Engineer: The target is the HTH-type transcriptional regulator tfdS from Lachnospiraceae: MTLQQLKYVVTVAETGTITNAAKKLYISQPSLTNAIHELEKEMNIVIFQRTNKGIVLSREGEDFLEYARQVLEQAAILEDKYKGQDGGRTQFFLLFRGDFFTFGEKEKYPCERQGNAV

The starting nanobody, numbered sequentially along its chain, is: EVQLAESGGGLVEPGGSLRLSCAASGRISSDYDLGWGRQAPGKQRELVATIFSDGTTDYVDSVKGRFTISRDNAKNTVYLQMNSLKPEDTAVYYCNAQHWSGGRIGYESWGQGTQVTVSS

Structure prediction before any mutation:
Amino acid sequence: MTLQQLKYVVTVAETGTITNAAKKLYISQPSLTNAIHELEKEMNIVIFQRTNKGIVLSREGEDFLEYARQVLEQAAILEDKYKGQDGGRTQFFLLFRGDFFTFGEKEKYPCERQGNAV
Amino acid sequence: EVQLAESGGGLVEPGGSLRLSCAASGRISSDYDLGWGRQAPGKQRELVATIFSDGTTDYVDSVKGRFTISRDNAKNTVYLQMNSLKPEDTAVYYCNAQHWSGGRIGYESWGQGTQVTVSS
Repeated sequence: MTLQQLKYVVTVAETGTITNAAKKLYISQPSLTNAIHELEKEMNIVIFQRTNKGIVLSREGEDFLEYARQVLEQAAILEDKYKGQDGGRTQFFLLFRGDFFTFGEKEKYPCERQGNAV
Repeated sequence: EVQLAESGGGLVEPGGSLRLSCAASGRISSDYDLGWGRQAPGKQRELVATIFSDGTTDYVDSVKGRFTISRDNAKNTVYLQMNSLKPEDTAVYYCNAQHWSGGRIGYESWGQGTQVTVSS
């Protein structure tokens, strides 16, 4: 199981289609579907069900995605903590805050993270 | 991956009818759910009609009773009969195919589109 596989499954669930998910992820559809199939095989579940109303999440798929979102959230927190060590601010704030205050002297957050690039 | 080619679009007066056709360049089997979507200028593409392998159909409310989707597996073709057309139906219409592999989600294909214009 990989963070990439979890991100792919969550993205399909959020966008509702394979086309939109592949576009958002900047990958080919075969890459996306193969990764989903490998994850489903490893976990012995079917996440996306075929119905006469279209694509829906299975019961196991809904449960799995709840955990997958939590794993991805913790991974993002971990990345933000260490990748952002050189500043506590987003590039958006730095560009927006070109005024009289230099917020370097008021470091309100000790974490120097880069996760909020603009 | 199936490739899809739409035809049958054109200019029609309000209340008129058009029949769209979609030819598939590859086998269309029971592993495909087929459909039609449309995209009006400045709007997002929306799926408006779907036909499943068991013959079941689904429509969005705005076209129910006016549009009929059908498939001819022997001819590898999907049709959309559009009746009682309104100016609001003006859009590029796209054929859609959703593949399923052993009950697992597969790839999704769209055609290049055919223009339908409903105006006096």

Analyst: All the structures and binding effects discussed here are predicted by computation, not measured.

Engineer: The first round changes the binder's aspartate 33 to serine in CDR1 and glutamate 108 to tyrosine in CDR3. Asp33 forms a salt bridge with target Arg50, and Glu108 hydrogen-bonds to target Thr19 and Gln29. What happens?

Analyst: The variant underperforms the start by a wide margin in silico, with no reliable binding pose. Both swaps remove a carboxylate from a polar contact, so either could be responsible.

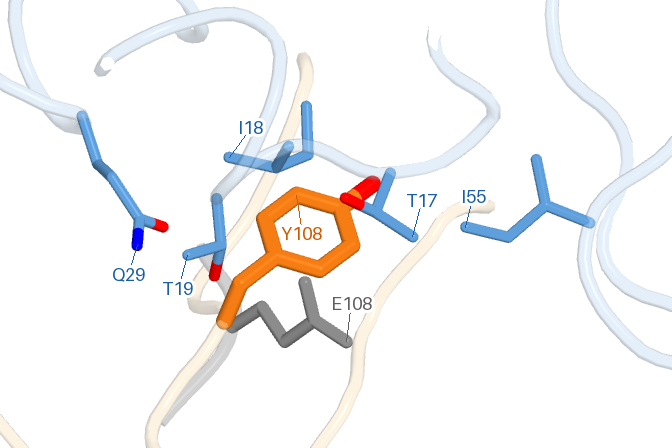
Glutamate 108 to tyrosine, superposed near target Thr19 and Gln29, with the old side chain gray, the new one orange and the target blue. Only one of the repeated predictions is pictured each time, with dashes for its possible hydrogen bonds; the text counts only contacts that most of the models share.

Engineer: Next come aspartate 33 to glutamate, serine 101 to arginine and arginine 104 to leucine. Asp33 pairs with target Arg50, and Ser101 has no stable contact. Arg104, in CDR3, meets the target's His37, Glu40 and Ile45 backbone.

Analyst: This also underperforms badly in silico, and its placement is uncertain. Leucine cannot reproduce the salt bridge to Glu40, a plausible cost, though the other swaps may contribute. The start remains the working design.

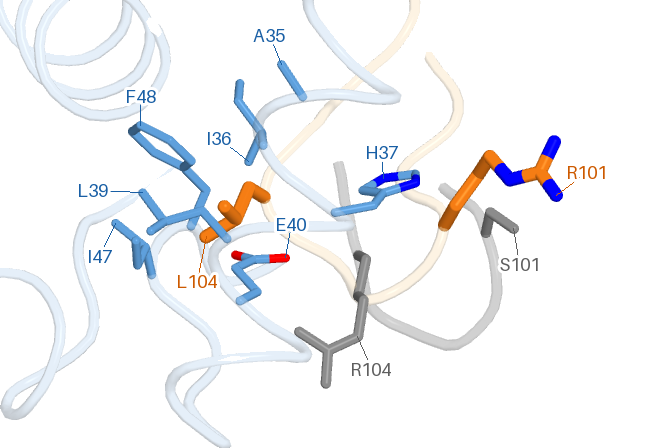
Arginine 104 to leucine and serine 101 to arginine, superposed near target His37 and Glu40.

Engineer: What about tyrosine 107 to arginine alone? This CDR3 tyrosine rests against target Gln29.

Analyst: It outperforms the start in silico and becomes the working design. Arg107 lies against target Pro30. It gains no salt bridge, so a better fit against this helix is a likelier explanation than charge.

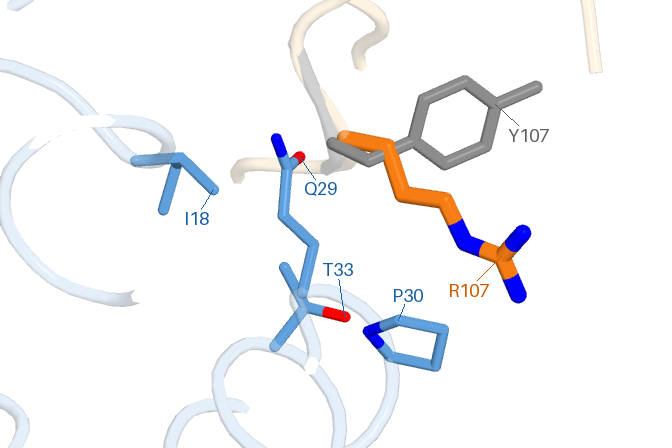
Tyrosine 107 to arginine, beside target Gln29 and Pro30.

Engineer: Now serine 53 to tryptophan, asparagine 96 to tryptophan and serine 101 to glutamate. Ser53, in CDR2, grazes target Arg50, while the other two make no lasting contact.

Analyst: Together they outperform the working design in silico, and all three carry forward. Trp53 spreads over the target's Arg50, Thr51 and Asn52, Glu101 just reaches His37, and Trp96 has no regular partner. Binder Glu108 gains a hydrogen bond to the target's Ile18 backbone, while binder Tyr32 loses its bond to Arg50. The broad indole may help by covering the loop, but this round cannot separate the swaps.

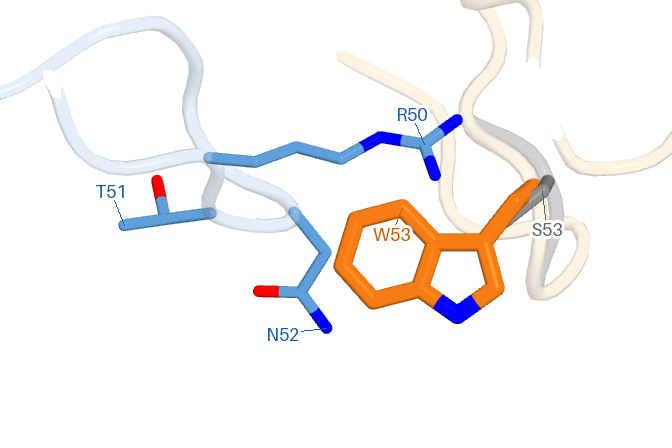
Serine 53 to tryptophan, beside target Arg50, Thr51 and Asn52.

Engineer: And phenylalanine 52 to tyrosine with arginine 107 to valine? Phe52 lies along the target's Asn52, Lys53 and Gly54, and Arg107 now touches its Gln29 and Pro30.

Analyst: In silico the pair outperforms the working design, so both stay. Tyr52 keeps the ring's contacts and adds a hydrogen bond to the Gly54 backbone, presumably through its hydroxyl. Val107 touches the same residues as arginine did, suggesting that this position needs no charge. Either swap could supply the gain.

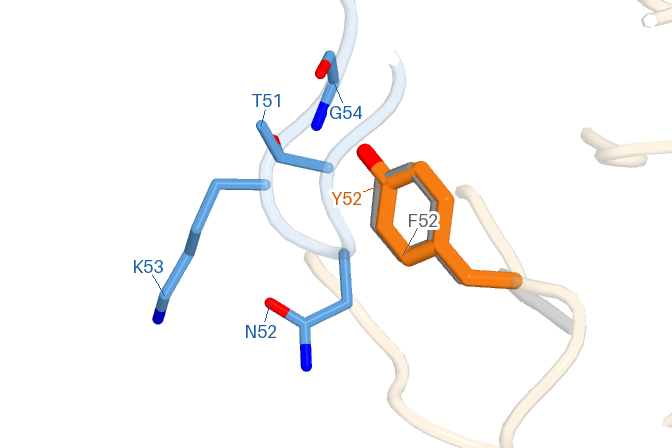
Phenylalanine 52 to tyrosine, beside target Asn52, Lys53 and Gly54.

Engineer: In CDR3, take tryptophan 100 to phenylalanine and isoleucine 105 to proline. Trp100 covers the target's Phe48, Gln49, Arg50 and Ile55. Ile105 sits against its Ile18, Phe48 and Ile55, with a backbone hydrogen bond to His37.

Analyst: That underperforms in silico and is dropped. Pro105 keeps those contacts, but Phe100 no longer reaches Phe48 or Gln49. Binder Gly103 gains a backbone bond to Arg50, while Glu101 loses His37 and Arg104 loses Ile45. The smaller ring may cover too little, or proline may reshape the loop.

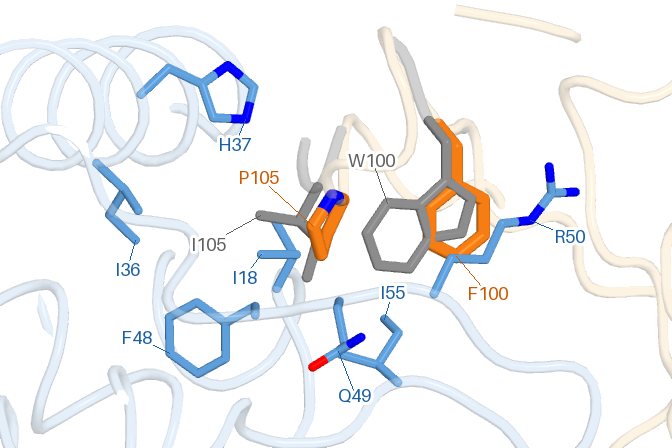
Isoleucine 105 to proline and tryptophan 100 to phenylalanine, near target Ile18, Phe48 and Ile55.

Engineer: How about tryptophan 53 to tyrosine, arginine 104 to histidine and isoleucine 105 to histidine? The old residues meet the target's Arg50 loop, Glu40 and the hydrophobic patch around Phe48, respectively.

Analyst: The set underperforms heavily in silico, giving no dependable pose. Histidine is shorter than arginine and mostly neutral, and more polar than isoleucine, so it may suit neither site.

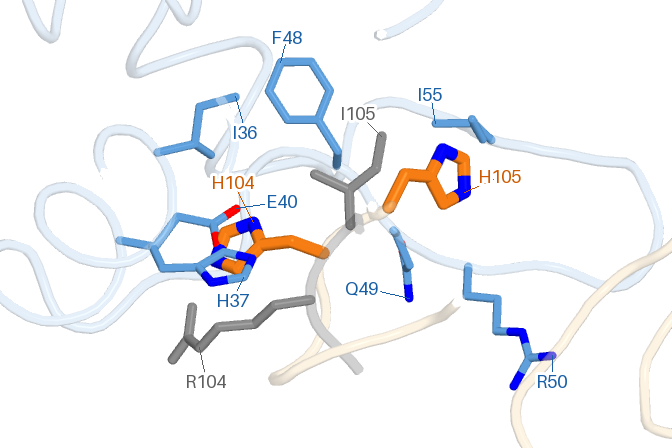
Isoleucine 105 to histidine and arginine 104 to histidine, superposed near target Glu40, Phe48 and Ile55.

Engineer: Consider tyrosine 52 to leucine and glutamine 98 to isoleucine. Tyr52 bonds to target Gly54, and Gln98, in CDR3, leans on target Ile55.

Analyst: The in silico result is a large underperformance. Ile98 still touches Ile55, but Leu52 shifts to the target's Thr51 and Asn52 and loses the Gly54 bond. Binder Trp53 and Asp54 lose contacts with that loop, while binder Thr50 and Asp58 gain some, including an Asp58 salt bridge to Lys53. CDR2 seems to settle less favorably without the tyrosine, though Ile98 may share the blame.

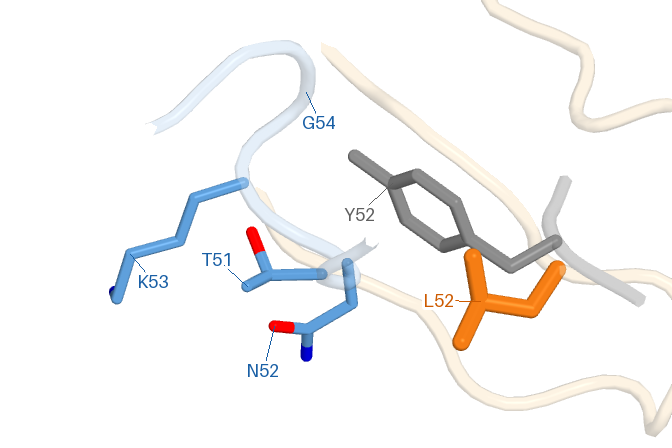
Tyrosine 52 to leucine, near target Thr51, Asn52, Lys53 and Gly54.

Engineer: Then tyrosine 52 to arginine, aspartate 58 to valine and glycine 103 to tyrosine? Tyr52 lines the target's Lys53 loop, Asp58 has no steady partner in the working design, and Gly103 brushes target Val46 and Phe48.

Analyst: They underperform severely in silico, and no clear pose emerges. Arginine could be repelled by Lys53, and a ring replacing glycine could crowd CDR3.

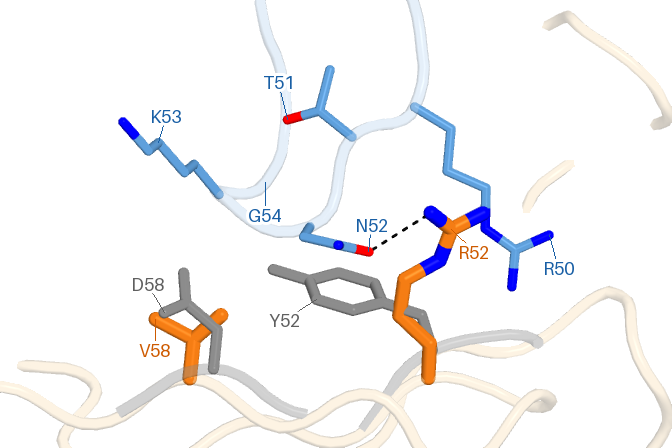
Tyrosine 52 to arginine and aspartate 58 to valine, near target Asn52, Lys53 and Gly54.

Engineer: What of serine 30 to tyrosine and glutamine 98 to tryptophan? Ser30, in CDR1, bonds through its backbone to target Arg50, and Gln98 contacts target Ile55.

Analyst: With both, the binder greatly underperforms in silico and cannot be placed reliably. Each adds bulk, so crowding is possible, but there are no contacts to confirm it.

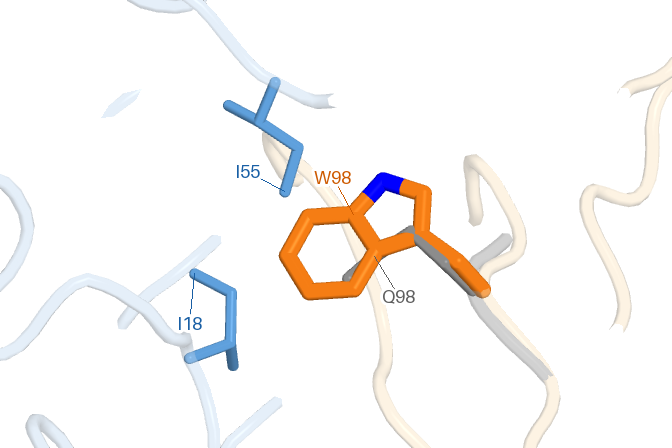
Glutamine 98 to tryptophan, superposed near target Ile18 and Ile55.

Engineer: Suppose the only swap is tyrosine 52 to glutamate, replacing the ring that lies along target Asn52, Lys53 and Gly54.

Analyst: It underperforms sharply in silico, without a trustworthy pose. Even with Lys53 nearby, a negative charge is no substitute. Alongside the leucine and arginine variants, this suggests the loop favors an aromatic face.

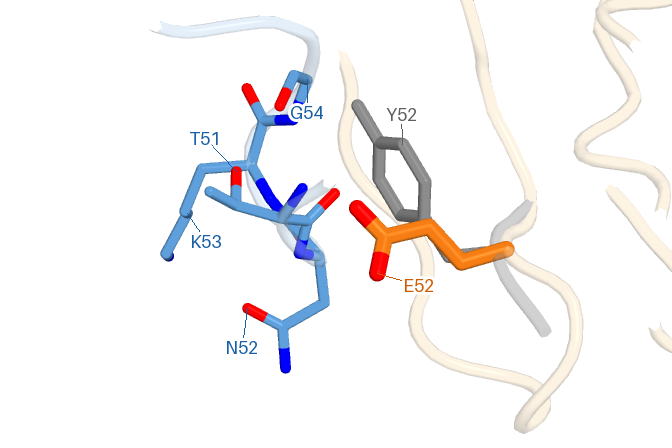
Tyrosine 52 to glutamate, superposed near target Asn52, Lys53 and Gly54.

Engineer: And glutamate 101 to asparagine? Glu101 now rests against target His37.

Analyst: This single swap underperforms by a lot in silico, leaving the pose unresolved. Glutamate's reach or charge may matter beside the histidine. Still, earlier designs had serine here, and so modest a contact doesn't explain so large a drop.

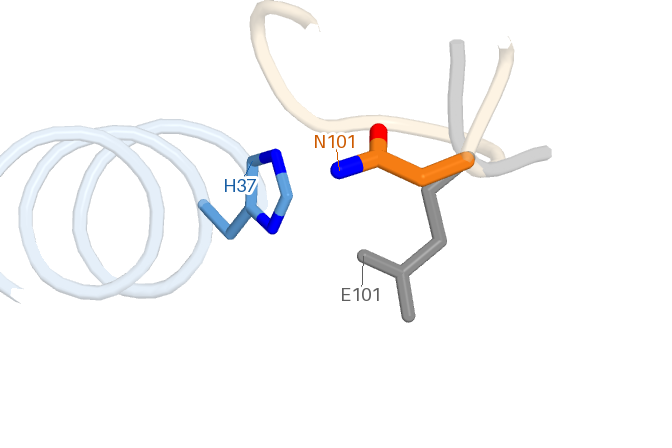
Glutamate 101 to asparagine, superposed near target His37.

Engineer: How does serine 30 to aspartate fare, given Ser30's backbone bond to target Arg50?

Analyst: It roughly ties the working design in silico and isn't adopted. Asp30 keeps the bond, probably because a main-chain contact depends little on which small side chain is attached.

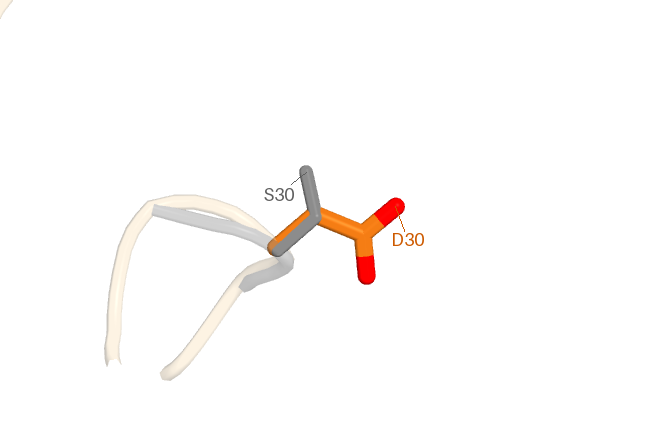
Serine 30 to aspartate, with no target residue close enough to be drawn.

Engineer: Now arginine 104 to tyrosine, isoleucine 105 to valine and glutamate 108 to aspartate. These contact the target's Glu40, its hydrophobic patch and its Ile18 and Thr19, respectively.

Analyst: The trio underperforms markedly in silico, with no convincing pose. Tyrosine gives up the salt bridge, and the two shorter side chains may fall short of their partners. Their separate costs are unknown.

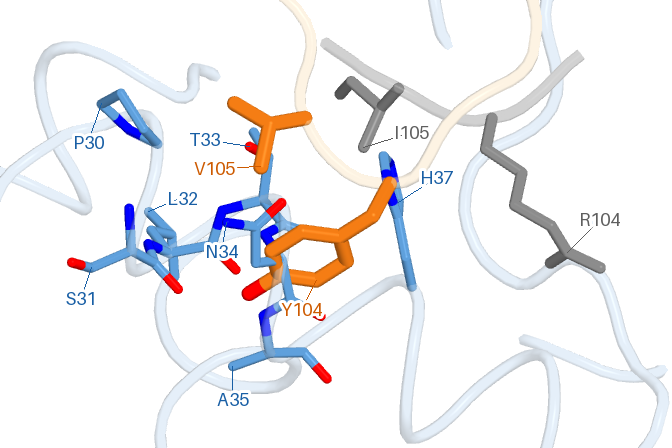
Isoleucine 105 to valine and arginine 104 to tyrosine, superposed near target Thr33, Asn34 and His37.

Engineer: What about tryptophan 100 to threonine with glutamate 108 to asparagine? Trp100 spans target Phe48 to Arg50, and Glu108 bonds to target Ile18, Thr19 and Gln29.

Analyst: In silico, they underperform by a wide gap and yield no settled pose. Threonine offers far less surface, and neutral, shorter asparagine is probably a poorer partner for the backbone amides.

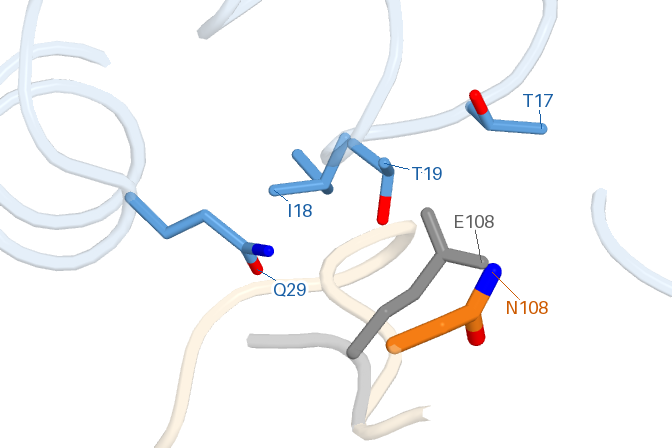
Glutamate 108 to asparagine, superposed near target Ile18, Thr19 and Gln29.

Engineer: Take threonine 56 to tyrosine, tryptophan 100 to glutamate and isoleucine 105 to methionine. Thr56, in CDR2, hydrogen-bonds to target Asn52, and the others share target Phe48 and Ile55.

Analyst: This underperforms substantially in silico, and the binding mode is uncertain. A charge against that greasy patch is a likely penalty, although the other swaps could also hurt.

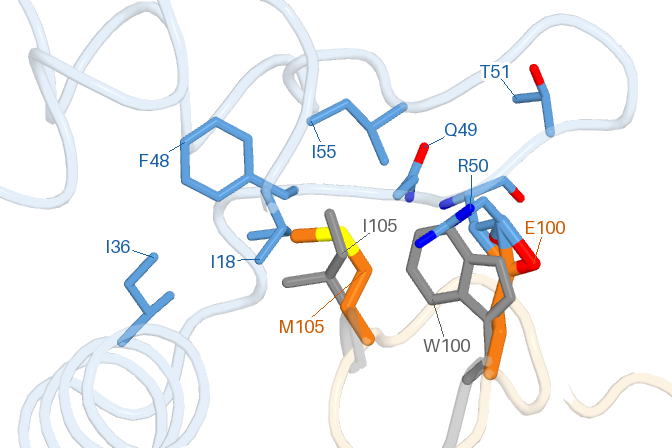
Isoleucine 105 to methionine and tryptophan 100 to glutamate, near target Phe48, Arg50 and Ile55.

Engineer: Which design comes out best overall?

Analyst: The one from round five, carrying Tyr52, Trp53, Trp96, Glu101 and Val107. It far outperforms the start in silico, with a confidently predicted interface: EVQLAESGGGLVEPGGSLRLSCAASGRISSDYDLGWGRQAPGKQRELVATIYWDGTTDYVDSVKGRFTISRDNAKNTVYLQMNSLKPEDTAVYYCWAQHWEGGRIGVESWGQGTQVTVSS

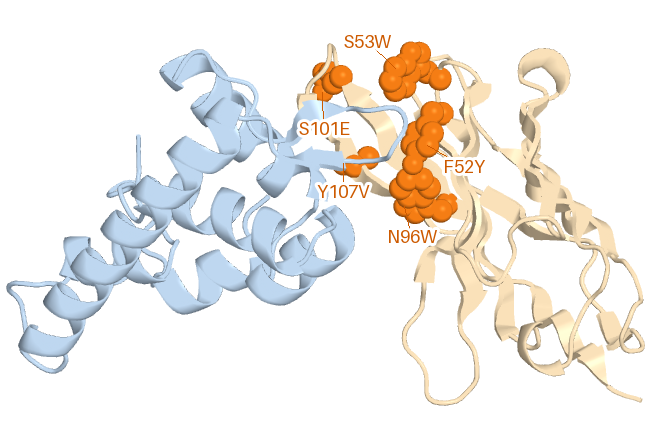
The final complex, with the target pale blue, the binder pale orange and side chains that differ from the start as orange spheres.

Engineer: So what does this target want from a binder?

Analyst: The predictions favor hydrophobic bulk, from binder Trp100 and Ile105, on the target patch formed by Ile18, Phe48 and Ile55. Along the target's Arg50 to Gly54 loop, they favor aromatic Tyr52 and Trp53, with polar Asp54 and Thr56 bonding to target Asn52.

The favored charged contacts pair binder Asp33 with target Arg50, Arg104 with Glu40, Glu108 with the Ile18 and Thr19 backbone, and Glu101 with His37. Compact valine suffices at binder position 107, and position 30 accepts serine or aspartate.

The predictions argue against losing the ring at 52 or replacing Glu101 with asparagine. Shrinking Trp100, removing the charges at 33, 104 or 108, and adding bulk at 98 or 103 also look unfavorable, though that evidence comes only from combined swaps.